Side-chain changes in a minibinder against the regulator of nucleoside diphosphate kinase

The target is the regulator of nucleoside diphosphate kinase.

Target sequence: MTAPSITLTRLDVQRLERLIDSLDDTLPGVIALQTELDRADTLVGHDEVPADVVTMNSRVHCREESSGKDYHLTLVYPKDANADEGKISILAPVGSALLGLKVGQHIDWPAPGGKTLKLTLLEVESQPAQGGHFPE

Starting binder sequence: SKILSDDEITDILLKIMIFAGHEEHTQKLVKLATANEENFRKMISALDEAMSLVKGDPEAFPALKEFYDKVKAAH

All structures and outcomes described here are computed predictions, and none has been measured in an experiment.

With the starting binder as the parent sequence, what happens if Ile18 changes to Asp and Pro62 to Leu? Ile18, in helix 1, rests against the target's Tyr71, Leu73 and Val94, while Pro62, in helix 4, meets the target's Pro28.

Result: The mutant ranks far lower, and it cannot be placed reliably on the target. Burying a charge among nonpolar side chains is a likely cause, although the two mutations cannot be judged separately.

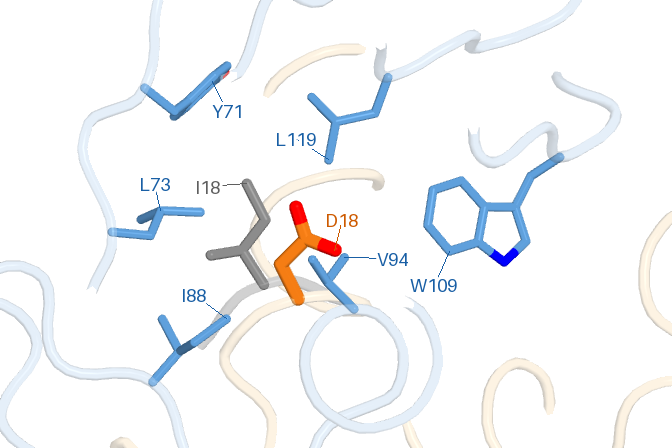
Ile18 to Asp, overlaid on the parent's pose, with the old side chain in gray, the new one in orange and target residues, including Tyr71, Leu73 and Val94, in blue. In every panel, a dashed line is a polar contact in that particular model; some don't hold up in repeat predictions, and the text doesn't count them.

What if Ile18 changes to Val at that same patch, together with Leu53 to Trp? Leu53, in helix 3, lies against the target's Pro110 and Ala111.

Result: The modelled interface deteriorates sharply, leaving no dependable arrangement of the complex. Valine may be too short to fill the patch, tryptophan may be too bulky for its site, or both.

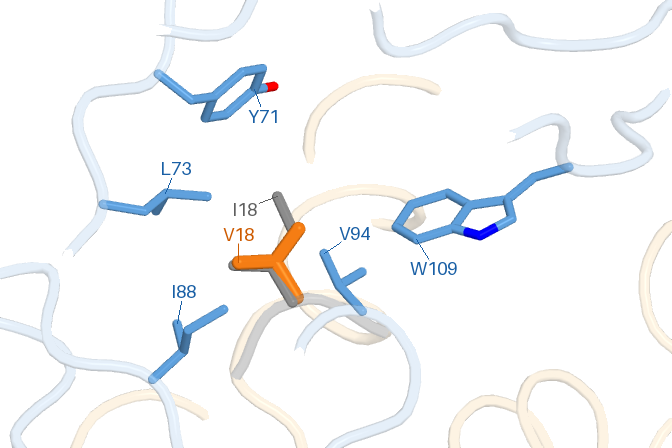
Ile18 to Val, beside target residues Tyr71, Leu73 and Val94.

How does the binder fare with Pro58 to Ser and Glu59 to Tyr, in the loop before helix 4? Pro58 touches the target's Ile31. Glu59 contacts the target's Gly29, Ala32 and Pro93 and hydrogen bonds to its Ser96.

Result: This mutant scores below the parent sequence. Ser58 only grazes the target. Tyr59 meets the target's Ala32, Pro93 and Ala97 and hydrogen bonds to Glu36 instead of Ser96. The new bond may not make up for the lost one, or for the proline's packing.

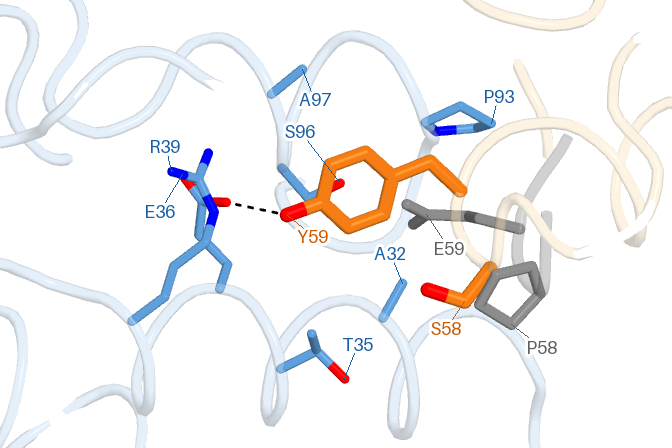
Glu59 to Tyr and Pro58 to Ser, with target residues Ala32, Glu36, Pro93 and Ser96.

What follows from Leu14 to Ser and Phe19 to Val, both in helix 1? Leu14 leans on the target's Glu64 and Tyr71, and Phe19 on its Leu73, Ala83 and Ile88.

Result: The pair is predicted to be severely damaging, and the binder's position becomes uncertain. Both side chains shrink, which probably removes much of the nonpolar surface this helix offers the target.

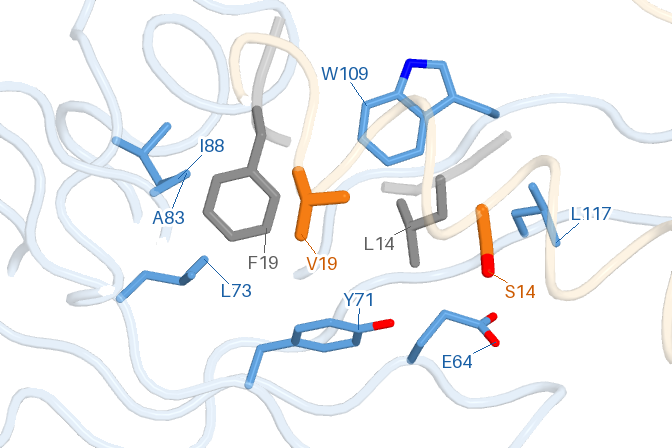
Leu14 to Ser and Phe19 to Val, facing target residues Glu64, Tyr71, Leu73, Ala83 and Ile88.

What about Lys28 to Asn, in helix 2, where the lysine just brushes the target's Asp84?

Result: The mutation is predicted to be neutral and is not carried forward. Asn28 makes no lasting contact with the target, suggesting that the lysine contributes little in this design.

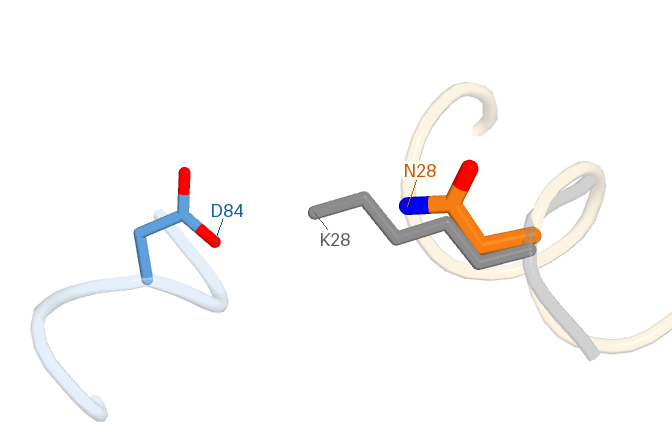
Lys28 to Asn, near the target's Asp84.

Suppose Glu59 changes to Ile, with nothing else altered. How does a branched hydrocarbon compare with the glutamate that hydrogen bonds to the target's Ser96?

Result: The mutant ranks lower. Ile59 still touches the target's Ala32 and Pro93 but loses the Gly29 contact and the Ser96 bond. The site appears to ask for a polar partner as well as packing.

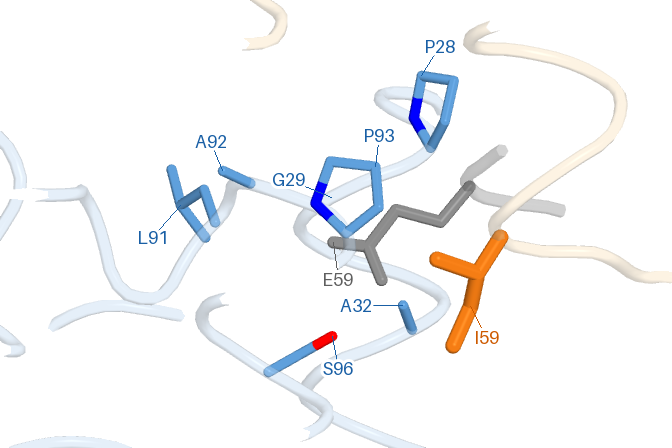
Glu59 to Ile, among target residues Gly29, Ala32, Pro93 and Ser96.

What is the effect of Leu14 to Asn combined with Asp57 to Phe? Leu14 sits against the target's Glu64 and Tyr71, while Asp57, in a binder loop, hardly reaches the target's Trp109.

Result: The combination is predicted to be strongly deleterious. Phe57 finds the target's Pro110, and the binder's Ala20 gains contact with the target's Pro93, but Asn14 only skims its neighbours. Lost nonpolar packing at position 14 would fit both this and the serine mutant, though neither isolates it.

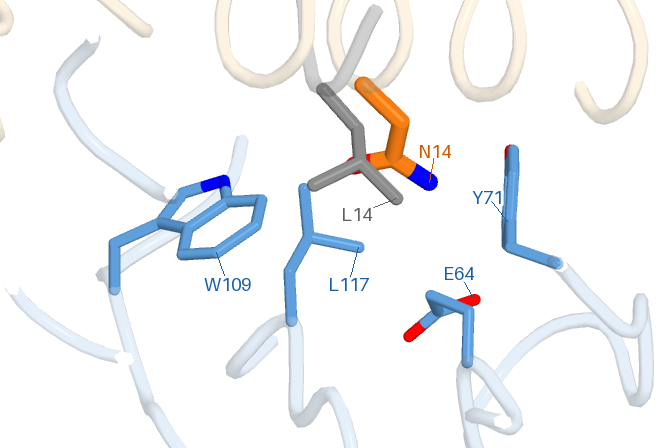
Leu14 to Asn, with target residues Glu64, Tyr71, Trp109 and Leu117.

How does Phe19 to Ile fare on its own, exchanging the ring that lies on the target's Leu73, Ala83 and Ile88 for an aliphatic side chain?

Result: The modelled interface deteriorates. Ile19 keeps just a faint contact with the target's Ala83. The binder's Ile18 and His22 lose the target's Leu73 and Asn82, respectively, although its His25 gains packing and a hydrogen bond with the target's Asp84. Position 19 probably needs the ring's reach as well as its hydrophobicity.

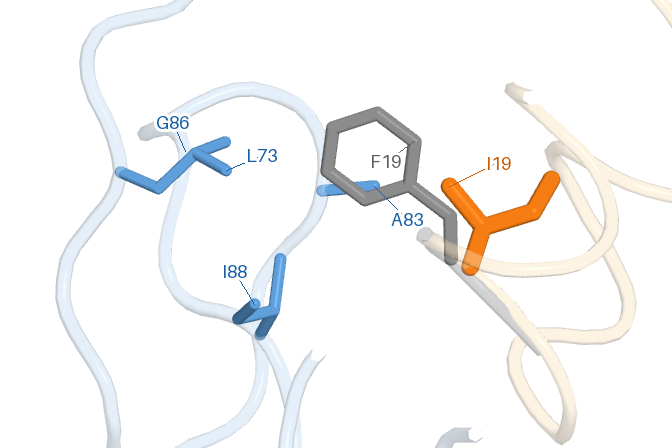
Phe19 to Ile, beside target residues Leu73, Ala83, Gly86 and Ile88.

And what of Ile18 to His alone, which offers a ring to the target's Tyr71, Leu73 and Val94?

Result: It scores far below the parent sequence, with no trustworthy placement on the target. Here position 18 is isolated, and the likely explanation is that a rigid, polar ring suits this hydrophobic patch poorly.

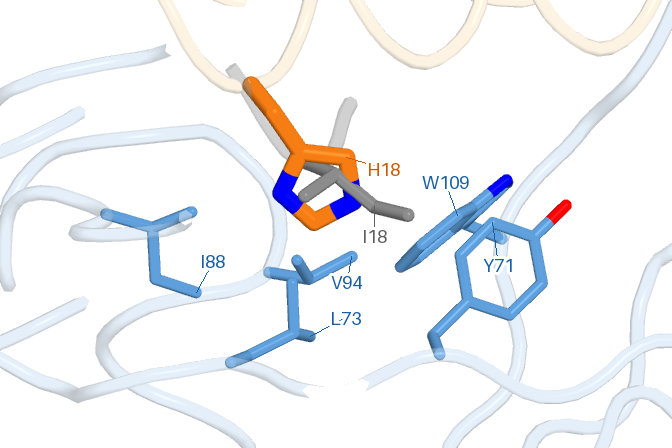
Ile18 to His, with target residues Tyr71, Leu73, Ile88 and Val94.

Where does a mutant with His25 to Pro and Ala60 to Phe rank? His25, in helix 2, touches the target's Ala83, and Ala60, in helix 4, is only just within reach of the target's Pro93 and Trp109.

Result: It ranks lower. Pro25 retains the Ala83 contact, and Phe60 settles against Pro93 and Trp109. Other contacts shift: the binder's Leu14 gains the target's Trp109, for example, while its Phe19 loses the target's Leu73. The contacts do not clearly explain the outcome, though proline may disturb helix 2.

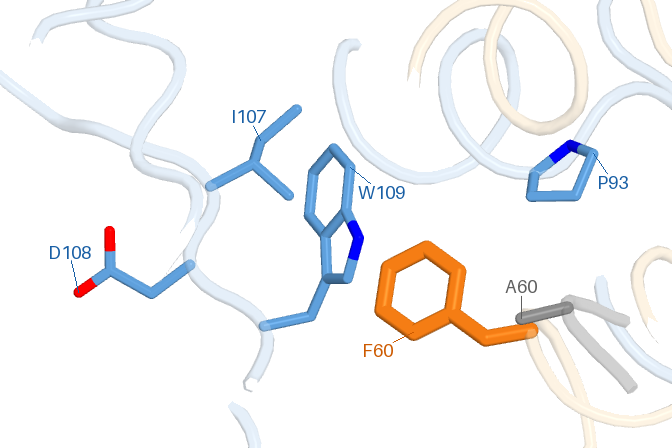
Ala60 to Phe, near target residues Pro93 and Trp109.

What happens with Glu59 to Asn, which puts a shorter, uncharged side chain where glutamate meets the target's Gly29, Ala32, Pro93 and Ser96?

Result: The modelled interface improves, and this mutant becomes the parent sequence. Asn59 gives up Gly29 but keeps Ala32, Pro93 and the hydrogen bond to Ser96, and adds a bond to the backbone of the target's Leu91. Tyrosine and isoleucine both lose the Ser96 bond, so a well-placed polar group seems to be what matters.

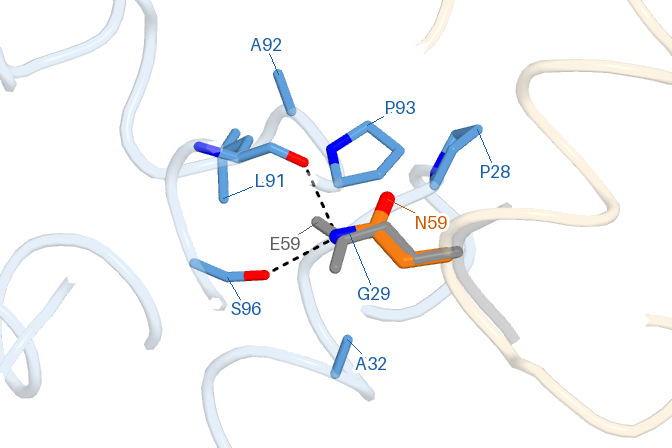
Glu59 to Asn, among target residues Ala32, Leu91, Pro93 and Ser96.

With Asn59 in place, what do Ile18 to Met and Ala50 to Met do? Ile18 still contacts the target's Tyr71, Leu73 and Val94, and Ala50, in helix 3, touches the target's Pro112.

Result: The pair is predicted to be beneficial, and both mutations join the parent sequence. Met18 keeps the old contacts and reaches the target's Ile88, while Met50 stays on Pro112, now joined by the binder's Ala46. The binder's Phe19 trades the target's Leu73 for Gly86, and its Ala20 eases off the target's Ala92. Flexible nonpolar chains may fill these surfaces more fully, but neither mutation can take the credit alone.

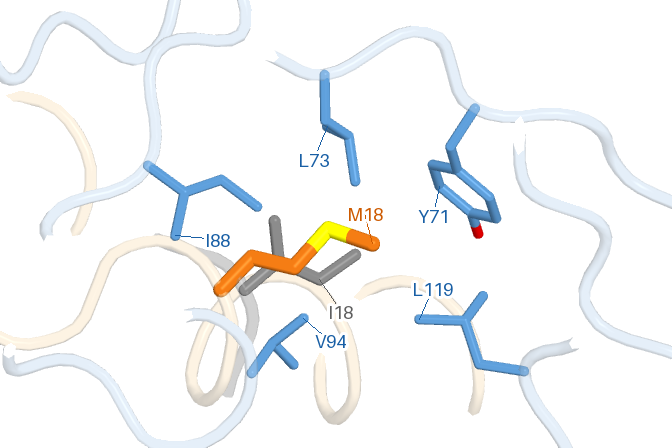
Ile18 to Met, with target residues Tyr71, Leu73, Ile88, Val94 and Leu119.

What comes of Ala20 to Trp, in the loop after helix 1, where alanine now lightly touches the target's Ala92 and Pro93?

Result: The mutant ranks about level with the parent sequence, which keeps Ala20. Trp20 spreads over the target's Leu91, Ala92 and Pro93, and the binder's Asp7 forms a salt bridge with the target's Lys115. However, the binder's Asn59 loses its bond to Leu91, so gains and losses may cancel.

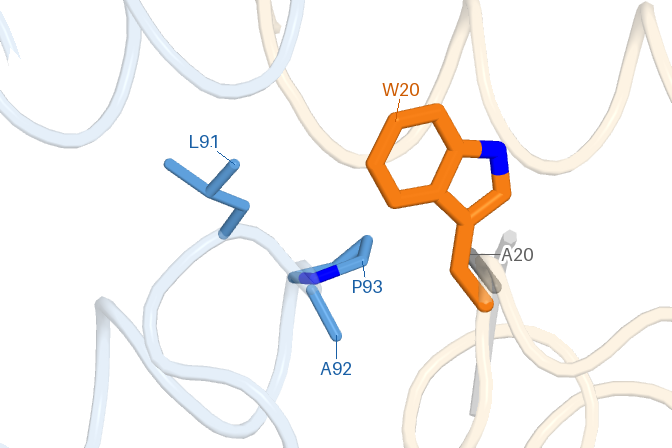
Ala20 to Trp, beside target residues Leu91, Ala92 and Pro93.

In the same loop, His22 rests against the target's Asn82 and Ala83. How does His22 to Asp compare?

Result: The mutation is predicted to be advantageous and is carried forward. Asp22 replaces that packing with a hydrogen bond to the backbone of Ala83. A short carboxylate is a good acceptor for a backbone NH, which may account for the gain.

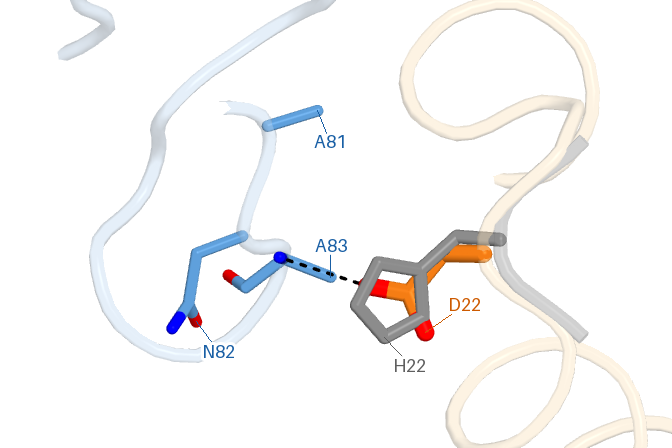
His22 to Asp, with target residues Ala81, Asn82 and Ala83.

Asp11, in helix 1, forms a salt bridge with the target's Lys69 and a hydrogen bond with its Tyr71. What does Asp11 to Tyr do?

Result: It is predicted to be tolerated, with no clear change, and the parent sequence keeps Asp11. Tyr11 lies against the same target residues, so its packing may stand in for the polar interactions.

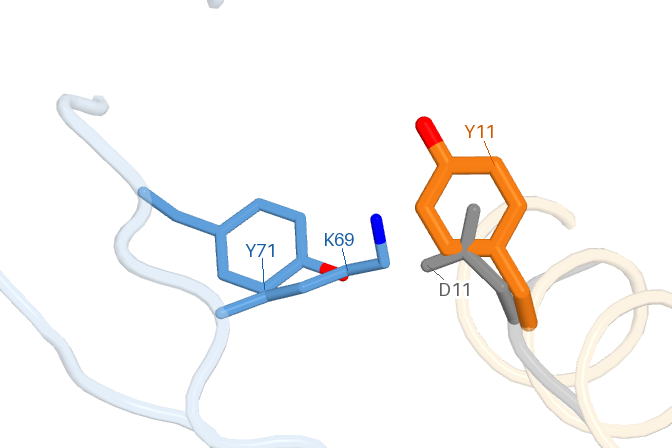
Asp11 to Tyr, facing target residues Lys69 and Tyr71.

What if Met50, which sits on the target's Pro112, changes to Trp?

Result: This mutant scores below the parent sequence. Trp50 contacts the target's Ala111, Pro112 and Leu117, and the binder's Leu53 gains Ala111. Yet the binder's Thr10 loses Leu117, and its Leu13 and Ala46 lose Pro112. The large ring probably makes its contacts at its neighbours' expense.

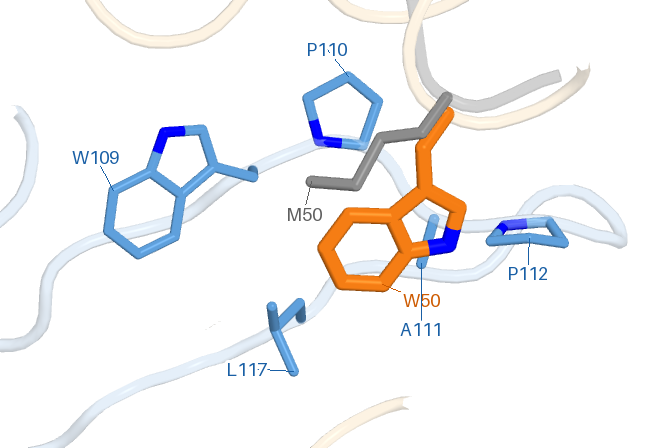
Met50 to Trp, near target residues Ala111, Pro112 and Leu117.

How does Met17 to Leu fare? This helix 1 methionine nestles against the target's Pro93 and Trp109, and its backbone hydrogen bonds to that of the target's Val94.

Result: The modelled interface is essentially unchanged, and Met17 stays. Leu17 reproduces both the packing and the backbone bond, suggesting that either nonpolar side chain serves.

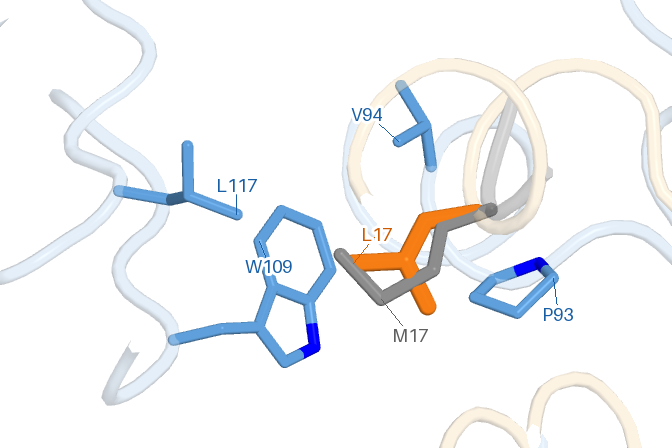
Met17 to Leu, with target residues Pro93, Val94 and Trp109.

The best design overall carries Glu59 to Asn, Ile18 to Met, Ala50 to Met and His22 to Asp. It ranks far higher than the starting binder, and its interface is predicted with confidence.

Final binder sequence: SKILSDDEITDILLKIMMFAGDEEHTQKLVKLATANEENFRKMISALDEMMSLVKGDPNAFPALKEFYDKVKAAH

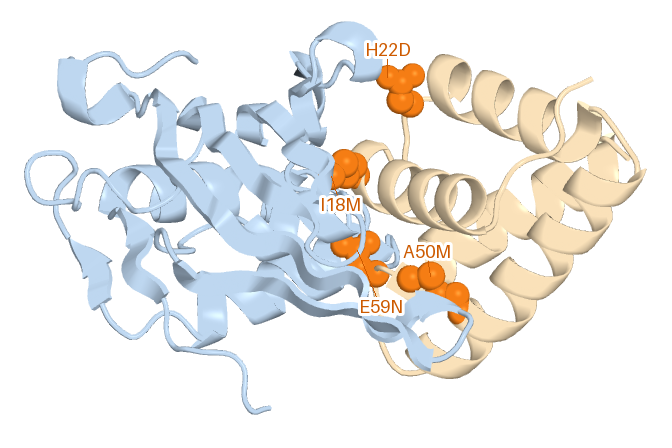
The whole final complex, with the target in pale blue, the binder in pale orange and the side chains that differ from the start as orange spheres.

What, then, does this target want from a binder? The predictions favor a nonpolar face on helix 1. Leu14 meets the target's Glu64, Tyr71 and Leu117, and Met or Leu at position 17 meets its Pro93 and Trp109. Met18 fills the target patch around Tyr71, Leu73, Ile88 and Val94, and Phe19 covers the target's Ala83, Gly86 and Ile88. On helix 3, small or medium nonpolar side chains at positions 46, 50, 53 and 54 lie over the target's Pro110 and Pro112.

In the binder's loops, the predictions favor short polar side chains: Asp22 for the backbone of the target's Ala83, and Asn59 for its Ser96 and the backbone of its Leu91. Binder positions 11, 20 and 28 accept the replacements tried. The predictions argue against histidine at 18, isoleucine at 19, tryptophan at 50 and side chains at 59 that give up the Ser96 bond. Small polar residues at 14, and Asp or Val at 18, also look unfavorable, although that evidence comes only from paired mutations.